Side-chain replacements in a minibinder against a Peribacillus chemotaxis protein

The target is a methyl-accepting chemotaxis protein from Peribacillus, possibly just one domain of it. The site is a long helical surface, rich in aliphatic side chains, with some polar and charged residues among them.

Target sequence: MSGVNVSHFTMGIVFRVTNAISKISEQTNLLSLNASLEAARAGESGKGFAVVANEVRSLADGSKEATKNIQAIIQSILSDTEELLKNDQ

The 92-residue starting minibinder: SKEEREGIKRLLWRLLKKAGKSDDDIRKIMEAVEDVLKQVDVDTDVLTLIIRLLLALRKKGVKVSSAEILIIISAILVLLEDEKEEEEEANQ

Modelled complex:
Amino acid sequence: MSGVNVSHFTMGIVFRVTNAISKISEQTNLLSLNASLEAARAGESGKGFAVVANEVRSLADGSKEATKNIQAIIQSILSDTEELLKNDQ
Amino acid sequence: SKEEREGIKRLLWRLLKKAGKSDDDIRKIMEAVEDVLKQVDVDTDVLTLIIRLLLALRKKGVKVSSAEILIIISAILVLLEDEKEEEEEANQ
């Protein structure tokens, strides 16, 4: 399998993961509200669930910045792939 | 397909490595992902997926950032979609 075929396969997977990230990021306000509701609904779960609910809240609060960081990581992977293709030519 | 699932897992590894995770932490994260995949399906809502993942990561003793949570959950969603596509093909 040539380097070009590997990069197209990788780019297809990157595209699918990037779309999933965008989808989750769009839902972040609902995630924060729903985490509070689910923690209240679960009431009997104890301190472990409260910690998890707080982590979900932190994710919702930071999801825009997190998405920017992920996009930078994705671009680094794509750039590495492009450099490999140039060297094979 | 099996190739697609392995490709998704390799991408997840590369993303986590680029995010600064050690190989040992990534190994534990991959185990947590497998544990979550046993408990959920493609119809499981995103909040439930995140909660299941965070509980599995706590069990493994691994801390993750918001960016890493998004990366891992996104990979789980894509893995679940791939699993559903295989089931539909097998049922044809």
């Amino acid at each position: 399998m040539s380097g070009v075929n590997v990069s197209h396969f990788t780019m297809g997977i990157v595209f699918r993961v990037t779309n999933a990230i965008s989808k989750i990021s769009e839902q972040t306000n609902l995630l924060s509200l729903n985490a509070s509701l689910e923690a209240a609904r679960a009431g009997e779960s104890g301190k472990g669930f409260a910690v998890v609910a707080n982590e979900v809240r932190s994710l919702a609060d930071g999801s825009k910045e997190a998405t920017k960081n992920i996009q930078a990581i994705i671009q680094s992977i794509l750039s590495d792939t492009e450099e490999l293709l140039k060297n094979d030519q | 397909s099996k190739e697609e699932r392995e490709g998704i897992k390799r991408l997840l590894w590369r993303l986590l490595k680029k995010a600064g995770k050690s190989d040992d932490d990534i190994r534990k994260i991959m185990e947590a992902v497998e544990d979550v995949l046993k408990q959920v399906d493609v119809d499981t809502d995103v909040l439930t997926l995140i909660i299941r993942l965070l509980l599995a990561l706590r069990k493994k003793g691994v801390k993750v950032s918001s960016a890493e949570i998004l990366i891992i959950i996104s990979a789980i969603l894509v893995l679940l979609e791939d699993e559903k596509e295989e089931e539909e093909e097998a049922n044809q």

Every structure here is modelled, and every effect on binding comes from calculation rather than experiment. The binder meets the target with helices 1, 3 and 4. Each round makes replacements in the parent, meaning the best design so far.

Round 1 makes I69T in helix 4, where the isoleucine only grazes target L59. Predicted affinity is about the same, so the parent stays. The threonine rests against L59, but binder I50 loses target L31, and the changes may offset each other.

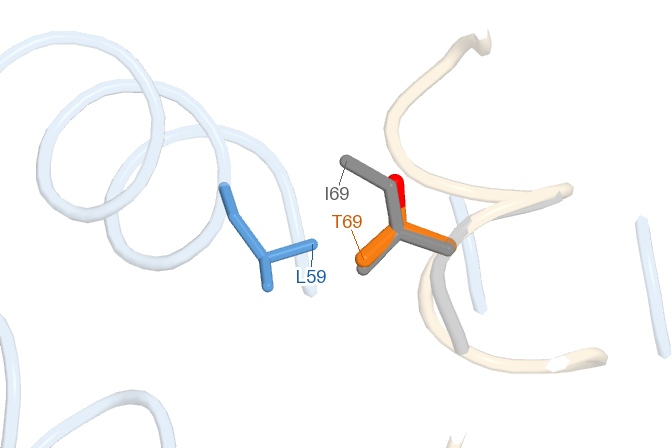
I69T beside target L59, with the old side chain gray, the new one orange and target residues blue. The close-ups each come from a single predicted structure, whose polar contacts are dashed; the text follows the consensus of the predictions, so the two can differ.

Round 2 tries L54V in helix 3, shortening a leucine that lies against target V52. Predicted affinity hardly moves, and the leucine is retained. Valine still reaches V52, which suggests that this contact does not need the longer side chain.

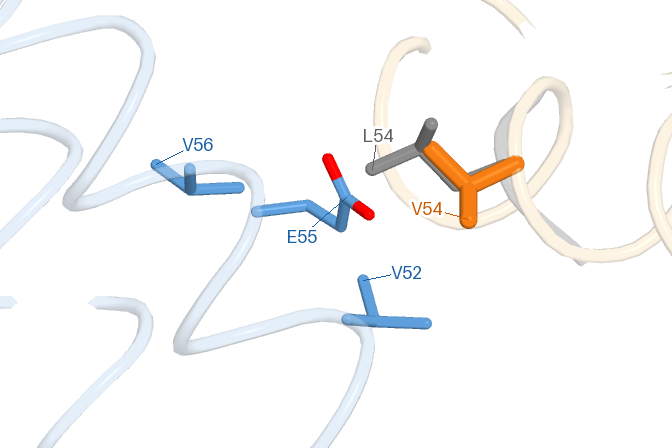
L54V with target V52, E55 and V56.

Round 3 combines L15M/I71M. Binder L15 in helix 1 touches target I77, and binder I71 in helix 4 touches target I70. Predicted affinity is far higher, and this becomes the parent. M15 spreads across target I73, I74 and I77, M71 keeps I70, and binder E4 and E81 gain salt bridges to target R16. Flexible, unbranched methionine may fit this ridge of isoleucines well, though neither replacement can be credited alone.

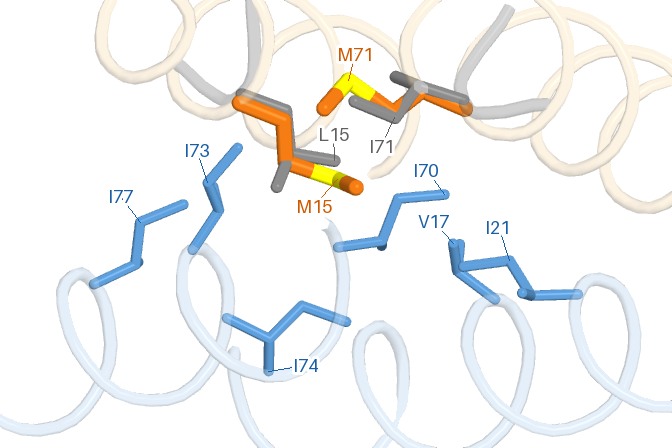
L15M/I71M with target I70, I73, I74 and I77.

Round 4 tests M71R/V78L in helix 4, where M71 covers target I70 and V78 meets target R16 and V17. The variant has far lower predicted affinity and is dropped. No reliable pose emerges, so its contacts are unknown. Placing a charge against I70 is a plausible cost, but the larger leucine could also contribute.

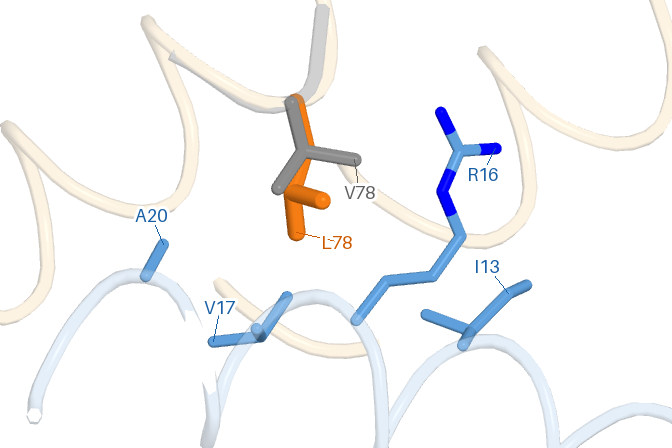
V78L laid onto the parent's pose, with target I13, R16, V17 and A20.

Round 5 makes M71I/V78M/E81D, changing those same packing residues plus the glutamate paired with target R16. Predicted affinity is lower, and the parent stands. I71 keeps target I70 and D81 keeps the salt bridge, but M78 leaves target V17 for F9 and I13. The pose shifts, loosening helix 1 and separating binder E4 from R16. That rearrangement may be the cost, although its source is not isolated.

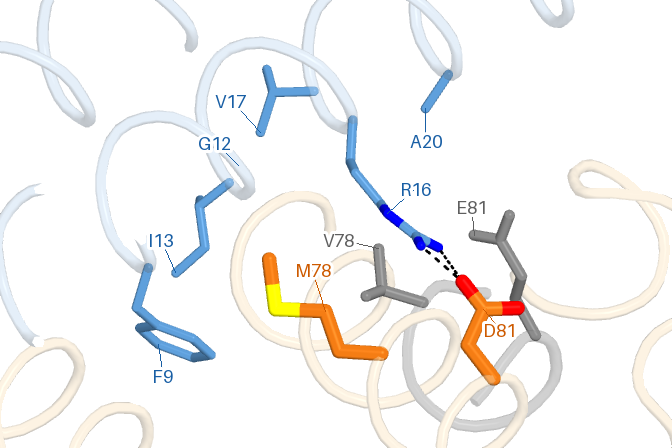
V78M/E81D with target F9, I13, R16 and V17.

Round 6 introduces I50M/I73W. Binder I50 in helix 3 contacts target L59, and binder I73 in helix 4 contacts target I24. The pair lowers predicted affinity and is not kept. Tryptophan reaches target I24, L31 and L59, while M50 makes only glancing contact and binder S74 loses its hydrogen bond to the backbone of target I21. The bulky ring may gain its contacts at its neighbours' expense, or the loss of I50 may matter more.

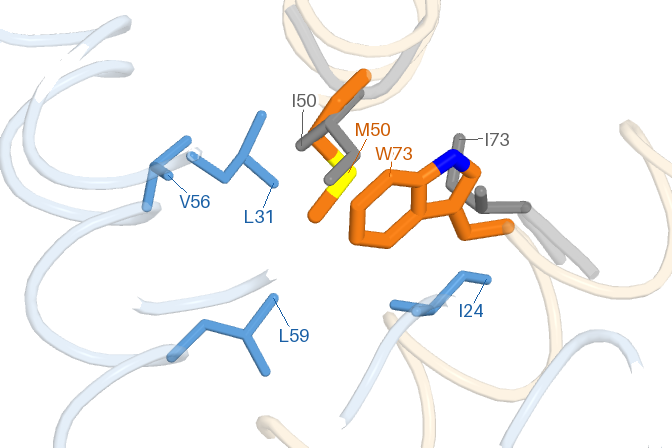
I50M/I73W with target I24, L31, V56 and L59.

Round 7 makes S66V/I69T/S74G along helix 4. S66 touches target L59, I69 grazes it, and S74 sits on target A20 and I21, hydrogen bonding to the latter's backbone. Predicted affinity is higher, and all three are carried forward. V66 covers target S58, L59, G62 and A66, T69 settles on L59, and G74 makes little contact. Valine plausibly fills the hollow over the small G62 and A66. I69T alone was neutral earlier, which points toward the other replacements without separating them.

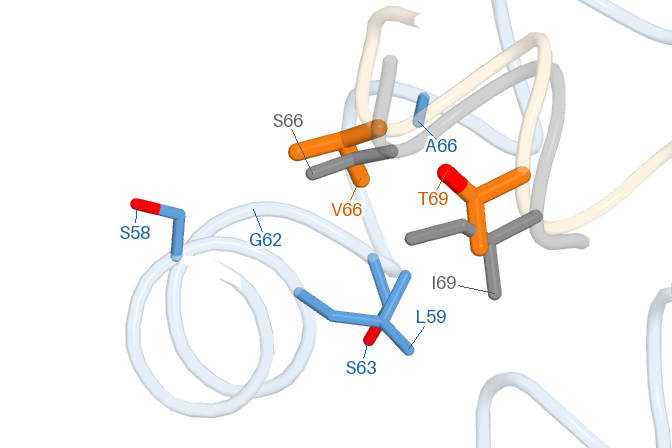
S66V/I69T with target S58, L59, G62 and A66.

Round 8 moves to helix 1 with I8M/A19Q. I8 lies on target I13, and A19 just brushes target I73. Predicted affinity comes out far lower, so both are discarded. M8 keeps I13 and Q19 presses against target I73, but binder L11 loses target V14 and V17. The longer side chains may lift this helix out of position, though the contacts only partly explain so large a drop.

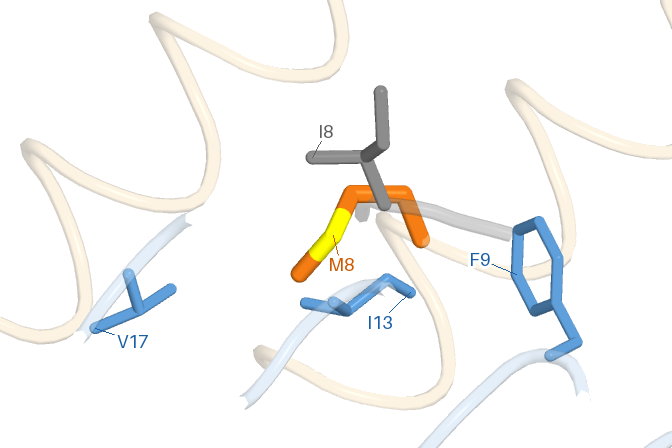
I8M with target F9, I13 and V17.

Round 9 tries R14L in helix 1, where the arginine leans on target I77. There is no appreciable change in predicted affinity, and R14 stays. Leucine makes the same contact, so the arginine's hydrocarbon stem probably matters more here than its charge.

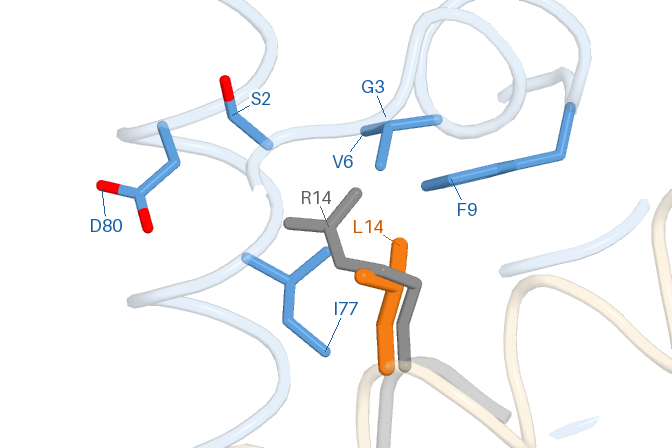
R14L with target F9, I77 and D80.

Round 10 makes L11M, at a helix 1 leucine nestled among target F9, I13, V14, V17 and I77. Predicted affinity is lower, leaving the parent in place. Methionine holds I13, V14 and I77 but gives up F9 and V17. Leucine's branched end seems to fill this pocket better than a linear chain does.

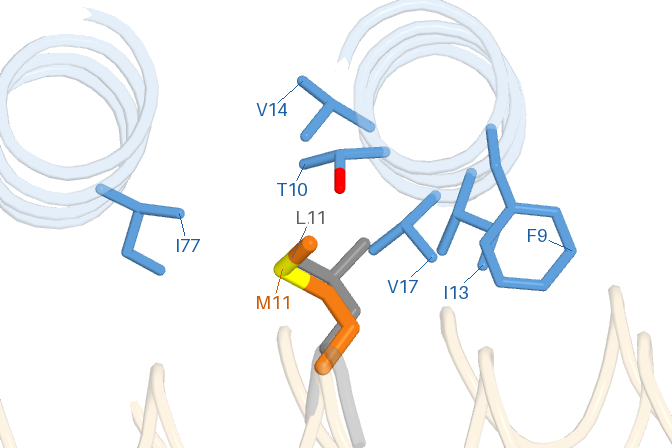
L11M with target F9, I13, V14, V17 and I77.

Round 11 tests L70Y in helix 4, where the leucine touches target I24, L59, S63 and I70. Predicted affinity is essentially level, and the replacement is not adopted. Tyrosine adds target S25, T28 and A66 and hydrogen bonds to the L59 backbone. However, it loses I70, and binder I50 loses L59, so the gains and losses may cancel.

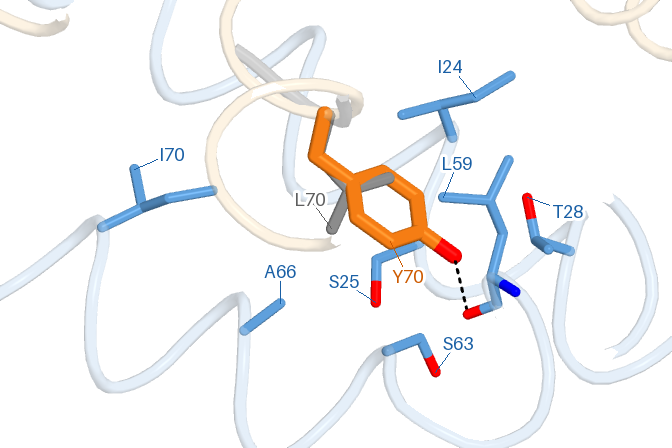
L70Y with target I24, S25, T28, L59, S63, A66 and I70.

Round 12 pairs R14M/L77A. Binder R14 touches target I77, while binder L77 in helix 4 covers target A20 and I24. Predicted affinity holds steady, as does the parent. M14 preserves the I77 contact and A77 scarcely reaches the target, suggesting that the leucine's packing is dispensable.

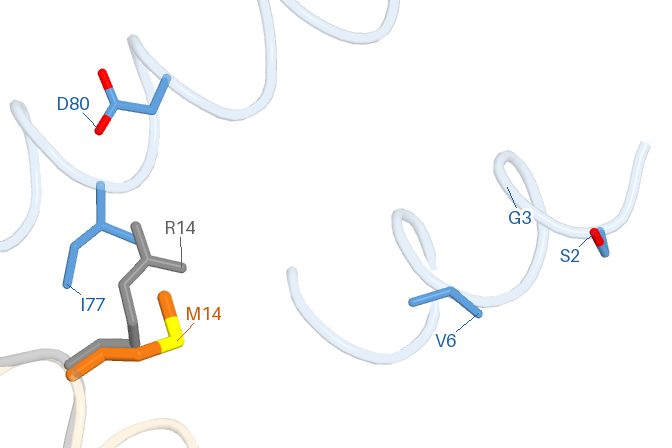
R14M with target V6, I77 and D80.

Round 13 makes R58T in helix 3, replacing an arginine that lies along target V51. This gives lower predicted affinity and is set aside. Threonine barely reaches V51, and binder L55 loses that residue too. The position probably needs a long side chain to span the gap.

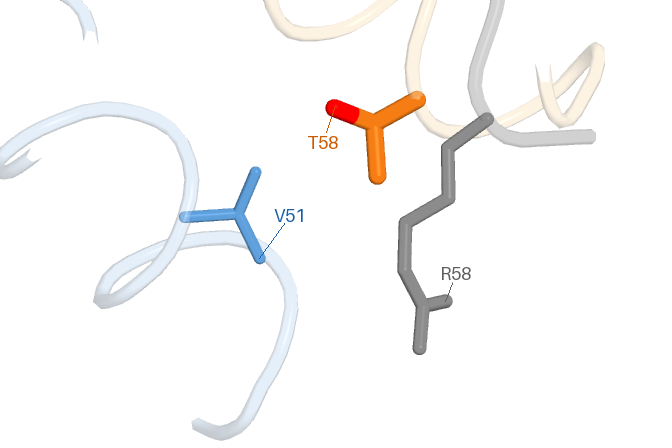
R58T beside target V51.

Round 14 combines K18Q/L55N/R58N. In helix 1, K18 lies on target I73 and I77, hydrogen bonds to S76 and forms a salt bridge with D80. In helix 3, L55 covers target G48, V51 and V52, and R58 touches V51. Predicted affinity is lower, and none is kept. Q18 retains everything but the salt bridge, while both asparagines largely fall away from the target. Lost charge pairing and lost hydrophobic cover could each contribute.

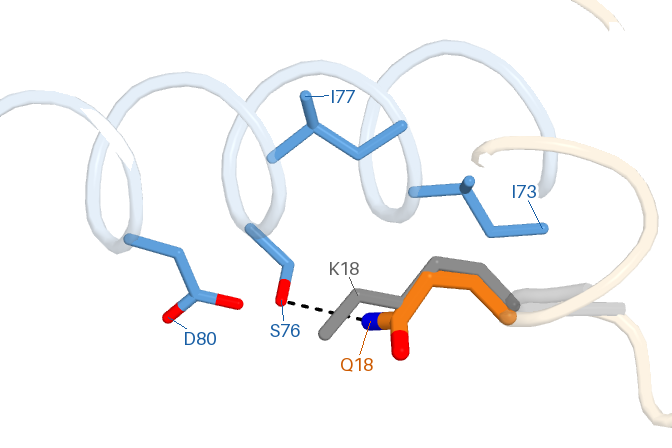
K18Q with target I73, S76, I77 and D80.

Round 15 tries D45N/L54F. Binder D45 sits in a loop with no stable target contact, and L54 touches target V52 and E55. Predicted affinity is comparable, so the parent continues. N45 remains uninvolved, and F54 adds target V56. Together with round 2, this suggests that position 54 accepts hydrophobic side chains of quite different sizes.

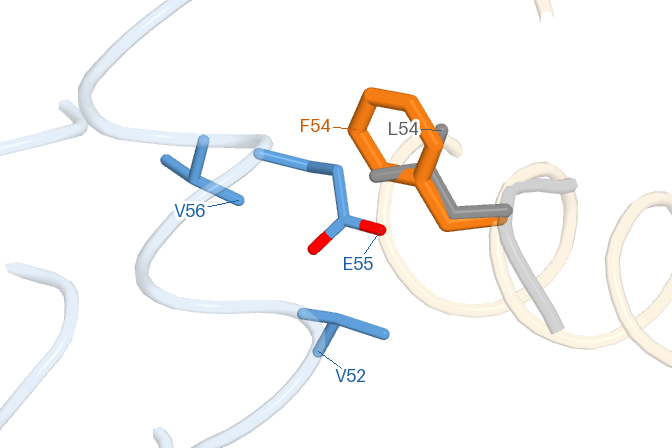
L54F with target V52, E55 and V56.

Round 16 makes I73L, at the binder isoleucine facing target I24. Predicted affinity is higher, making this the new parent. Leucine still touches I24, while binder I50 gains target T28, L54 gains target V56, and R14 hydrogen bonds to target T81, with some packing lost elsewhere. Leucine suits a helix better than isoleucine and may let its neighbours settle without the bulk of round 6's tryptophan.

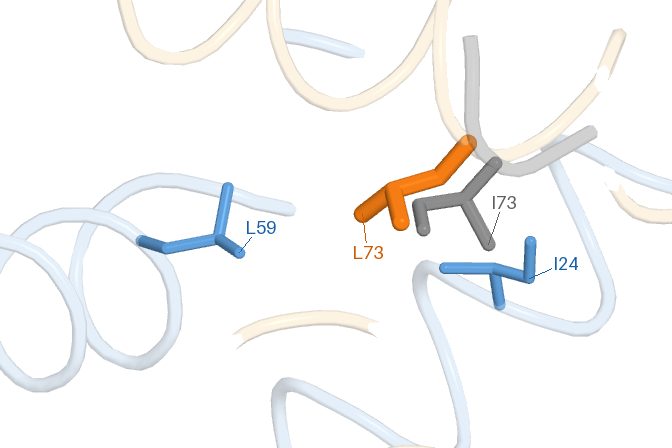
I73L with target I24 and L59.

Round 17 introduces E3G/T48E/L77P. Binder E3 in helix 1 skims target F9, T48 in helix 3 hydrogen bonds to target S45, and L77 covers target A20 and I24. Predicted affinity is little changed, and the parent is retained. G3 and P77 hardly touch the target, and E48 loses the hydrogen bond. These contacts appear expendable, though they do not explain why a proline is tolerated within a helix.

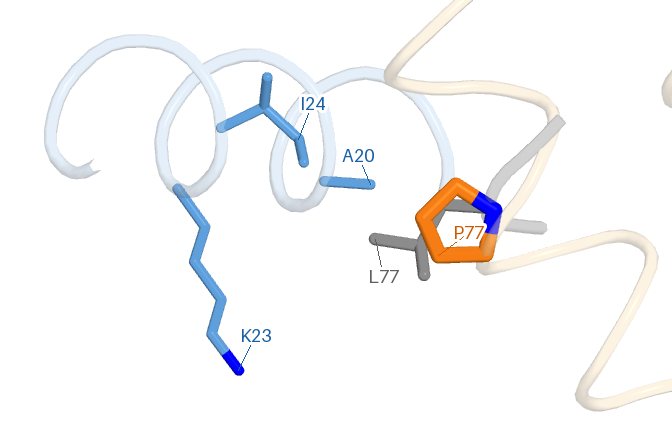
L77P with target A20, K23 and I24.

The best design is the one from round 16, carrying L15M/S66V/I69T/I71M/I73L/S74G. Its predicted affinity is far higher than the starting design's, and its interface is modelled with confidence.

Final sequence: SKEEREGIKRLLWRMLKKAGKSDDDIRKIMEAVEDVLKQVDVDTDVLTLIIRLLLALRKKGVKVSVAETLMILGAILVLLEDEKEEEEEANQ

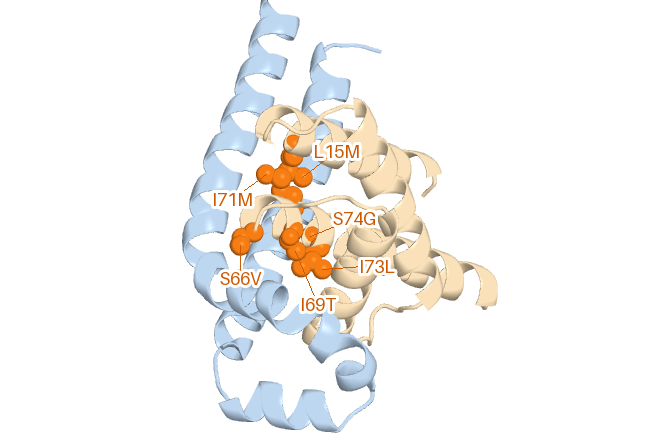
The final complex, with the target pale blue, the binder pale orange and side chains that differ from the start as orange spheres.

For this target, the predictions favor well-fitted aliphatic side chains. On the binder, that means leucine at 11 among target I13, V14, V17 and I77, and leucine at 73 against target I24, both supported by single replacements. Methionines at 15 and 71 over the target's I70 to I77 ridge are favored as a pair, and valine at 66 is favored in combination with T69 and G74. Binder L55 and the long R58 cover target V51. The favored design also pairs charges: binder E4, E81 and E85 with target R16, K18 with target D80, R52 with target E44, and R58 with target E55.

Binder positions 14, 54, 70 and 77 look tolerant, and aromatic rings at 54 or 70 add contacts without raising predicted affinity. The predictions argue against methionine at 11 and a short side chain at 58. With less certainty, because the replacements came in groups, they also disfavor arginine at 71, tryptophan at 73, longer side chains at 8, 19 and 78, and giving up the charge at 18 or the hydrophobic side chain at 55.